Side-chain replacements in a nanobody against an archease domain-containing protein

The target was an archease domain-containing protein: MPYWLREHTADVAVEAEAQTLDGVFAAVADGLASTMCDSIPETGGDRFQLSVEAESREALLFDYLDQLIYERDVRSVLPVENDATVTEDGDRWAVDASARGIPFDDVEAREIKAVTYSDLALEETADGWRAYVVFDV

The starting binder was this nanobody, numbered sequentially rather than by an antibody scheme: QLQLVESGGGLVQAGGSLRLSCTASGSASRMGWFRQGPGKEREFVAVINIFFGRTYYVDSVKGRFTISRDNAKNTLYLQMNSLKSEDTAVYYCAALTFSNWWFRRYWGKGTRVTVSS

In silico complex, binder last:
Amino acid sequence: MPYWLREHTADVAVEAEAQTLDGVFAAVADGLASTMCDSIPETGGDRFQLSVEAESREALLFDYLDQLIYERDVRSVLPVENDATVTEDGDRWAVDASARGIPFDDVEAREIKAVTYSDLALEETADGWRAYVVFDV
Amino acid sequence: QLQLVESGGGLVQAGGSLRLSCTASGSASRMGWFRQGPGKEREFVAVINIFFGRTYYVDSVKGRFTISRDNAKNTLYLQMNSLKSEDTAVYYCAALTFSNWWFRRYWGKGTRVTVSS
Repeated sequence: MPYWLREHTADVAVEAEAQTLDGVFAAVADGLASTMCDSIPETGGDRFQLSVEAESREALLFDYLDQLIYERDVRSVLPVENDATVTEDGDRWAVDASARGIPFDDVEAREIKAVTYSDLALEETADGWRAYVVFDV
Repeated sequence: QLQLVESGGGLVQAGGSLRLSCTASGSASRMGWFRQGPGKEREFVAVINIFFGRTYYVDSVKGRFTISRDNAKNTLYLQMNSLKSEDTAVYYCAALTFSNWWFRRYWGKGTRVTVSS
């Protein structure tokens, strides 16, 4: 009885560190872009804005990255050069962010299908913040 | 080549409902609906992530439209309730995927929805 071993699409992880929560959110988002594209153009595209709210910092990071994947699809762009501002308002967390959207006509990119919430980490460290996020490919 | 065939459009009175269907010949990680009203650019309506069922809507249809999928039939649906005259448009099914490292958006031929007052 024959069988064949096949390559399985592997998950990819982004680990990022920054001095601020804003910085680590933006760094993970830039990491997501780098998982999709090896050669990100230095210019081109227009900036767009997005806002997300969640009940915790970890949920906010997850929803922020998932929103970027949604914006990628709807706008047909690769979001790069991400900026983020994270705020706490009462018992909720929010991020107001922007990105430079490079049209997919201008770049080759691999698909990232989804953000994975398992193994997601967002930790305060002695020097700032660390994040670790796994994406399905 | 991914092929998309829409159906379910028609004439409906304001406040009424319609359900659009889109049958796909293959798979994609994202499927959605766009629409083009008279004299307007094609605009986003709704999208669904096939793997996790997560959905997104343009603000003007939130609470009125519901996107869903029947995996067994490879069919995408748009349930449109509380229809308004401004929903009059040709509705296009879309599949969003990467083919050979390039983003591709595949379109159906469209199905016309007319909402009369």

All structures and binding effects below are computed predictions, not experimental findings.

The first trial made F98L in the starting design, which served as the reference until a variant outranked it. Binder Phe98 lay against target Arg72, Phe104, Ala109 and Glu111. Computed binding went down, and Phe98 stayed. The variant could not be placed reliably, but leucine probably lacked the broad, flat surface needed to span those residues.

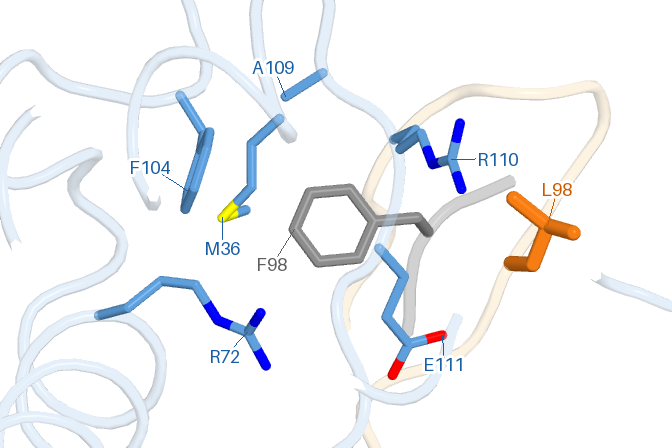
F98L overlaid on the reference pose, with the old side chain gray, the new one orange, and target residues including Arg72, Phe104, Ala109 and Glu111 blue. In every panel, a dashed line is a polar contact in that particular model; a bond that most other predictions lack is treated as absent in the text.

W102S replaced a binder tryptophan that rested on Val107 and Glu108 in a target loop. The change was predicted to be neutral and was not kept. Ser102 only grazed target Ala109, while binder Tyr56 gained contact with target Gln67. That gain may have offset the loss, or the indole may have contributed little.

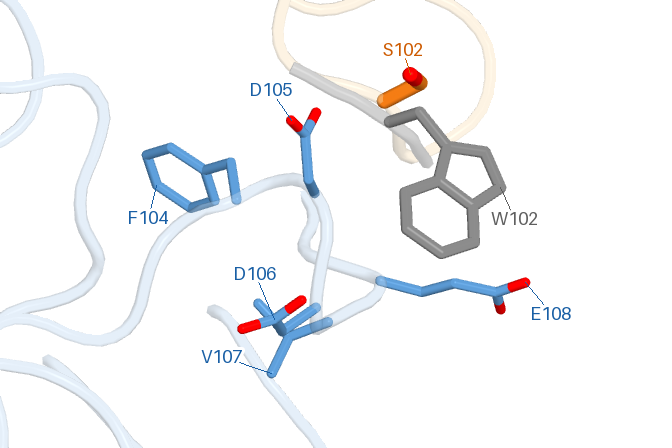
W102S beside the target stretch from Phe104 to Glu108.

Next came Y56N. Binder Tyr56 hydrogen-bonded to Asp66 and leaned on Tyr70, both in a target helix. The variant was predicted to bind worse and was set aside. It gave no dependable pose. Asparagine can form hydrogen bonds too, but was probably too short to reach the aspartate while covering the target's ring.

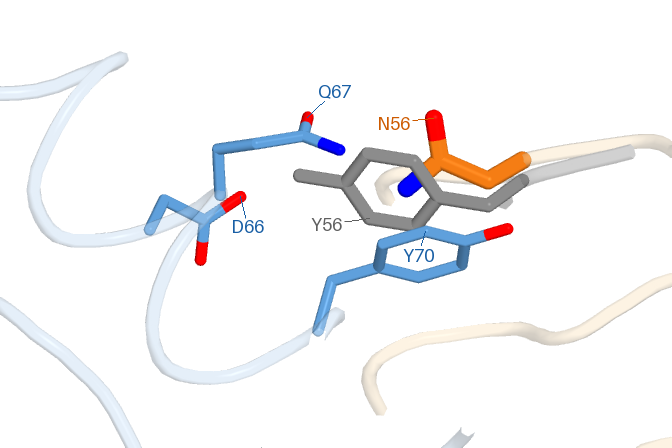
Y56N with target Asp66, Gln67 and Tyr70.

F98Y added a hydroxyl to the binder ring seated among target Arg72, Phe104, Ala109 and Glu111. This was computed to be unfavorable, so the reference stood. The bound arrangement was uncertain, though the hydroxyl may have been crowded or buried without a partner. Together with the leucine result, this suggested a site closely fitted to phenylalanine.

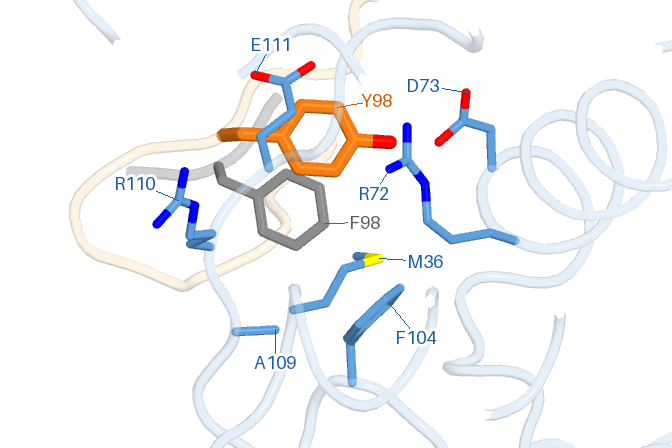
F98Y overlaid on the reference pose, among target residues including Met36, Arg72, Phe104 and Glu111.

In S29H, a binder serine that hydrogen-bonded to target Glu111 became histidine. The replacement was predicted to be deleterious and was dropped. No trustworthy geometry emerged. A plausible reading is that the imidazole was too bulky to make the same bond from that backbone position.

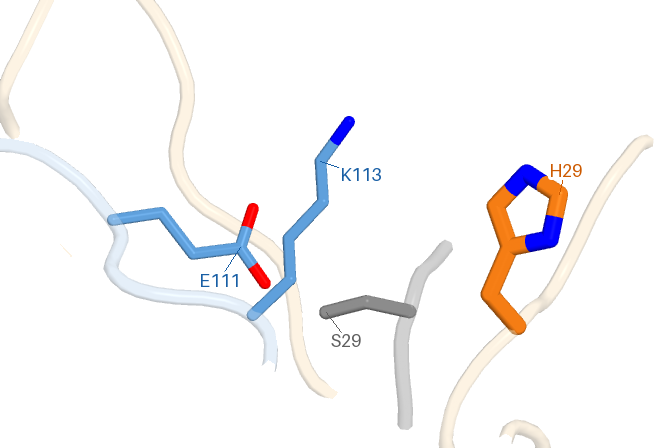
S29H near target Glu111 and Lys113.

Binder Phe52, which sat against Ala114 in a target strand, was the site of F52R. Computed binding stayed about level, and phenylalanine was retained. Arg52 preserved the alanine contact and added a salt bridge to target Asp136. The cost of drawing charged groups out of water may have cancelled the benefit of pairing them.

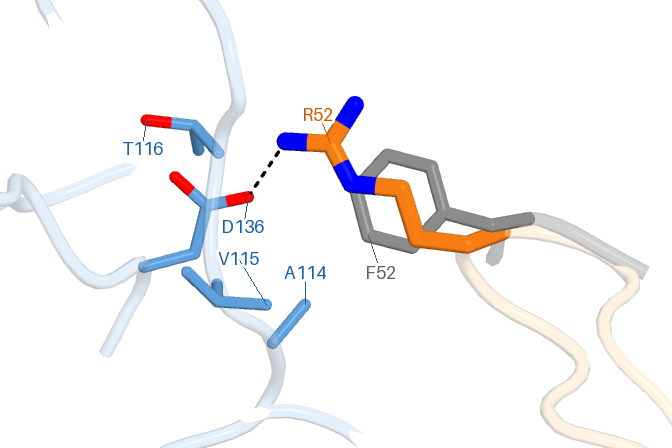
F52R with target Ala114, Val115, Thr116 and Asp136.

F51W enlarged the neighboring binder ring, which lay along target Lys113. The prediction was essentially unchanged, so Phe51 remained. Trp51 made only glancing contact with the lysine, suggesting that its extra surface found nothing useful to cover.

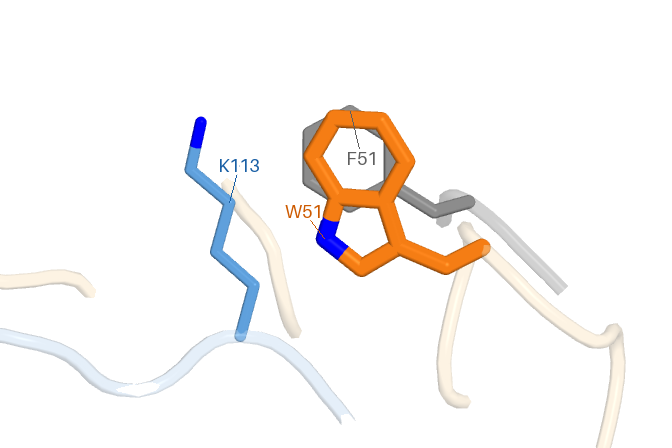
F51W next to target Lys113.

R54H altered the binder arginine that formed salt bridges with Asp63 and Asp66 on the target helix. Computed binding fell, and arginine stayed. The variant's placement was unclear, but histidine is shorter and mostly uncharged at neutral pH, so it probably served this acidic patch poorly.

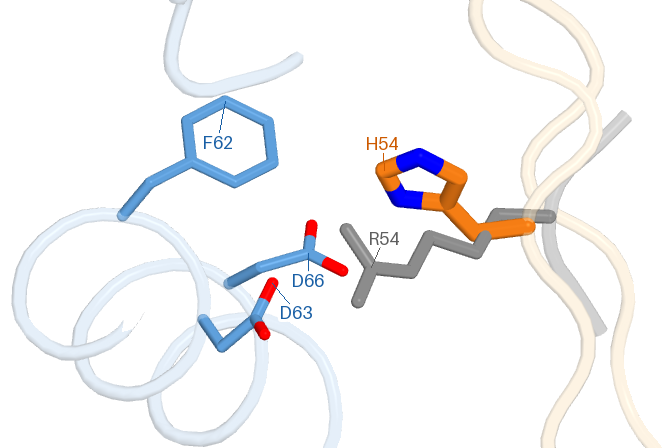
R54H facing target Phe62, Asp63 and Asp66.

The next trial was W101N. Binder Trp101 made a backbone-to-backbone hydrogen bond with target Ala109 and pressed against Ala109 and Arg110. The variant was predicted to bind better and became the reference. Asn101 kept the backbone bond without the packing, and binder Trp102 gained a hydrogen bond to target Glu108. Removing the bulky indole may have let the binder loop settle more comfortably against the target loop.

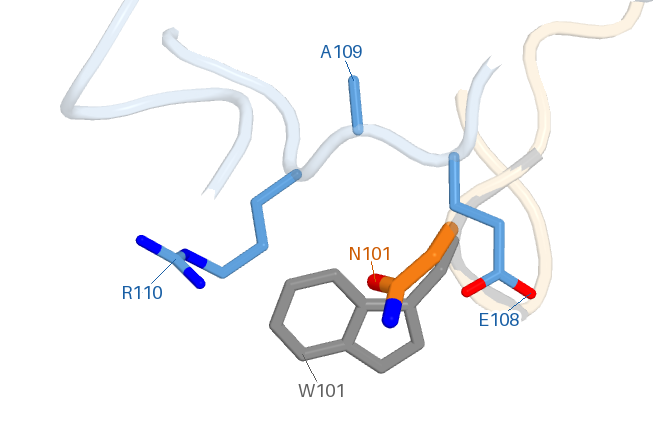
W101N alongside target Glu108, Ala109 and Arg110.

N49V was made on this new reference, where binder Asn49 only brushed target Lys113 and Ala114. Computed binding dropped sharply, and the replacement was discarded. There was no reliable pose, and such light contacts did not explain so large a loss. In the starting design, however, Asn49 had hydrogen-bonded to the backbone of target Lys113, so it may have had a polar role that valine could not fill.

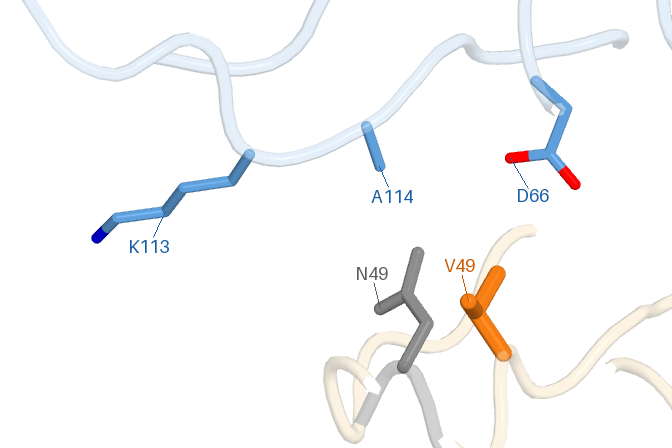
N49V with target Asp66, Lys113 and Ala114.

L96M exchanged the binder leucine resting on target Asp73 for methionine. It was computed to be favorable and joined W101N in the reference. Met96 made only slight contact with the aspartate, so the contacts did not account for the gain. An unbranched, flexible chain may simply have fitted more easily beside the helix.

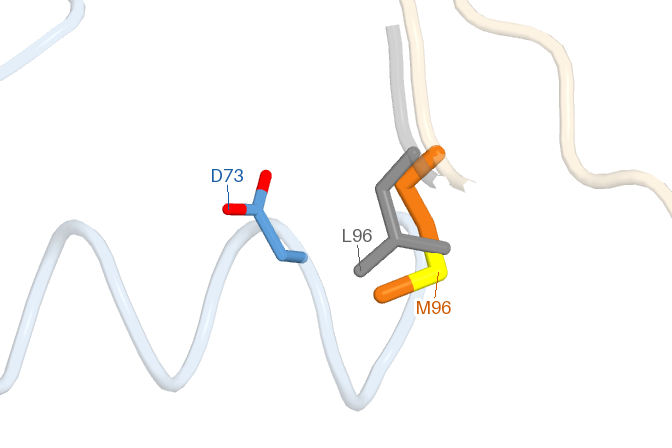
L96M beside target Asp73.

R30S involved a binder arginine that lay against target Asp73, formed a salt bridge with it and hydrogen-bonded to the backbone of target Lys113. It also sat near the like charge of target Arg72. Computed binding went up, and the replacement was carried forward. Ser30 hydrogen-bonded to Asp73, binder Val47 gained contact with target Val74, and binder Arg105 lost its bond to the Asp73 backbone. Relief from charge repulsion and crowding probably outweighed the interactions given up.

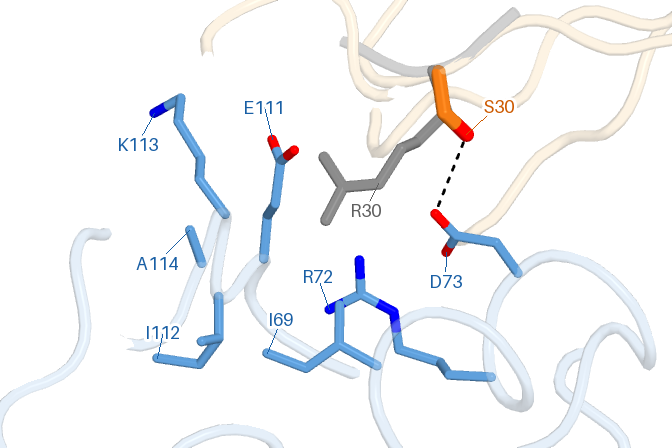
R30S among target residues including Arg72, Asp73, Glu111 and Lys113.

F103S removed a binder ring nestled against target Asp73, Ser76 and Phe104. This was predicted to be strongly deleterious, leaving the reference as it was. The complex could not be modelled with confidence. Serine likely left a gap where the ring had bridged those residues and shielded the target's phenylalanine from water.

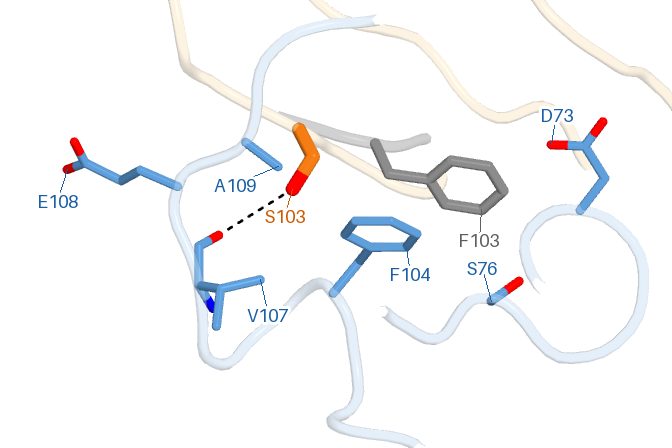
F103S with nearby target residues including Asp73, Ser76 and Phe104.

N101V returned to binder position 101, where asparagine held the backbone hydrogen bond to target Ala109. The variant was predicted to bind far worse, so Asn101 stayed. Val101 kept that bond and packed against target Glu108 and Ala109, but binder Trp102 lost contact with target Val107. Since asparagine outranked both tryptophan and valine despite packing less, loop shape probably mattered more here than contact area. Valine's branching next to the backbone may have restricted that shape.

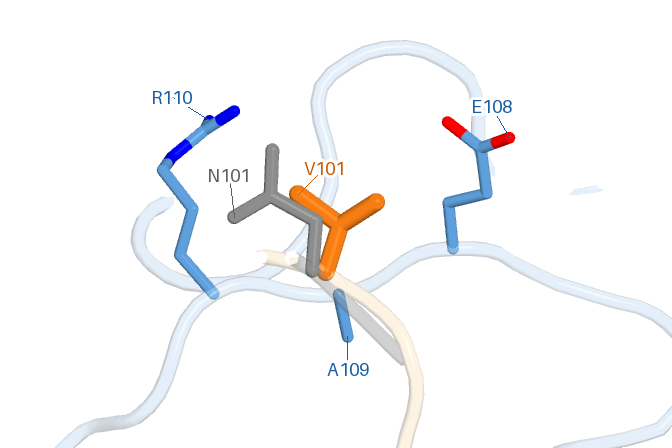
N101V alongside target Glu108, Ala109 and Arg110.

Y56K put lysine in place of the binder tyrosine that bonded to target Asp66 and leaned on target Tyr70. The predicted effect was neutral, and tyrosine was kept. Lys56 formed a salt bridge with Asp66, hydrogen-bonded to target Gln67 and lay along Gln67 and Tyr70. Target Tyr70 also gained contact with binder Asn49 and a hydrogen bond with the backbone of binder Arg54, while losing contact with binder Phe44. Unlike asparagine, lysine apparently had the length to supply both a polar tip and a packing surface.

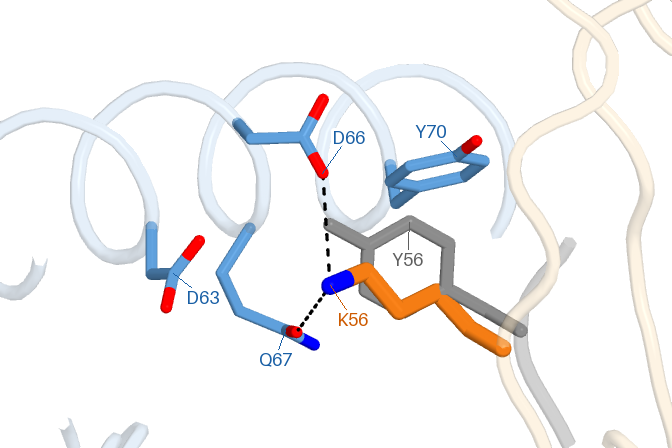
Y56K with target Asp63, Asp66, Gln67 and Tyr70.

The best design overall carried R30S, L96M and W101N, and was predicted to bind far better than the start, with a confidently modelled interface. Its sequence was: QLQLVESGGGLVQAGGSLRLSCTASGSASSMGWFRQGPGKEREFVAVINIFFGRTYYVDSVKGRFTISRDNAKNTLYLQMNSLKSEDTAVYYCAAMTFSNNWFRRYWGKGTRVTVSS

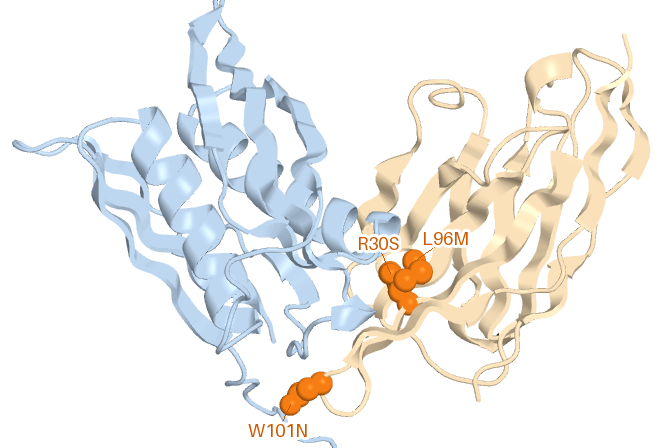
The final complex, with the target pale blue, the binder pale orange, and the R30S, L96M and W101N side chains as orange spheres.

For a binder to this target, the predictions favored phenylalanines at 98 and 103, together covering target Phe104, the helix around Arg72 and Asp73, and the loop around Ala109. On the acidic part of the helix, they favored binder Arg54 against target Asp63 and Asp66, and a long, polar-tipped side chain at 56, either tyrosine or lysine, reaching Asp66 across target Tyr70. Binder Phe34, Phe44 and Val47 together covered target Tyr70 and Val74 in the final model, and binder Arg105 bonded to target Val74 and Ser76, but these positions were never varied.

Compact polar residues were preferred elsewhere on the binder: Ser29 facing target Glu111, Ser30 facing Asp73, Asn49 at the Lys113 backbone and Asn101 at the Ala109 backbone. Methionine outranked leucine at binder position 96, while 51, 52 and 102 each tolerated the one replacement tried. The predictions argued against losing the ring at 98 or 103, adding a hydroxyl at 98, using histidine at 29 or 54, shortening 56 to asparagine, or placing valine at 49 or 101. They also disfavored arginine at 30, close to target Arg72, even though it made a salt bridge.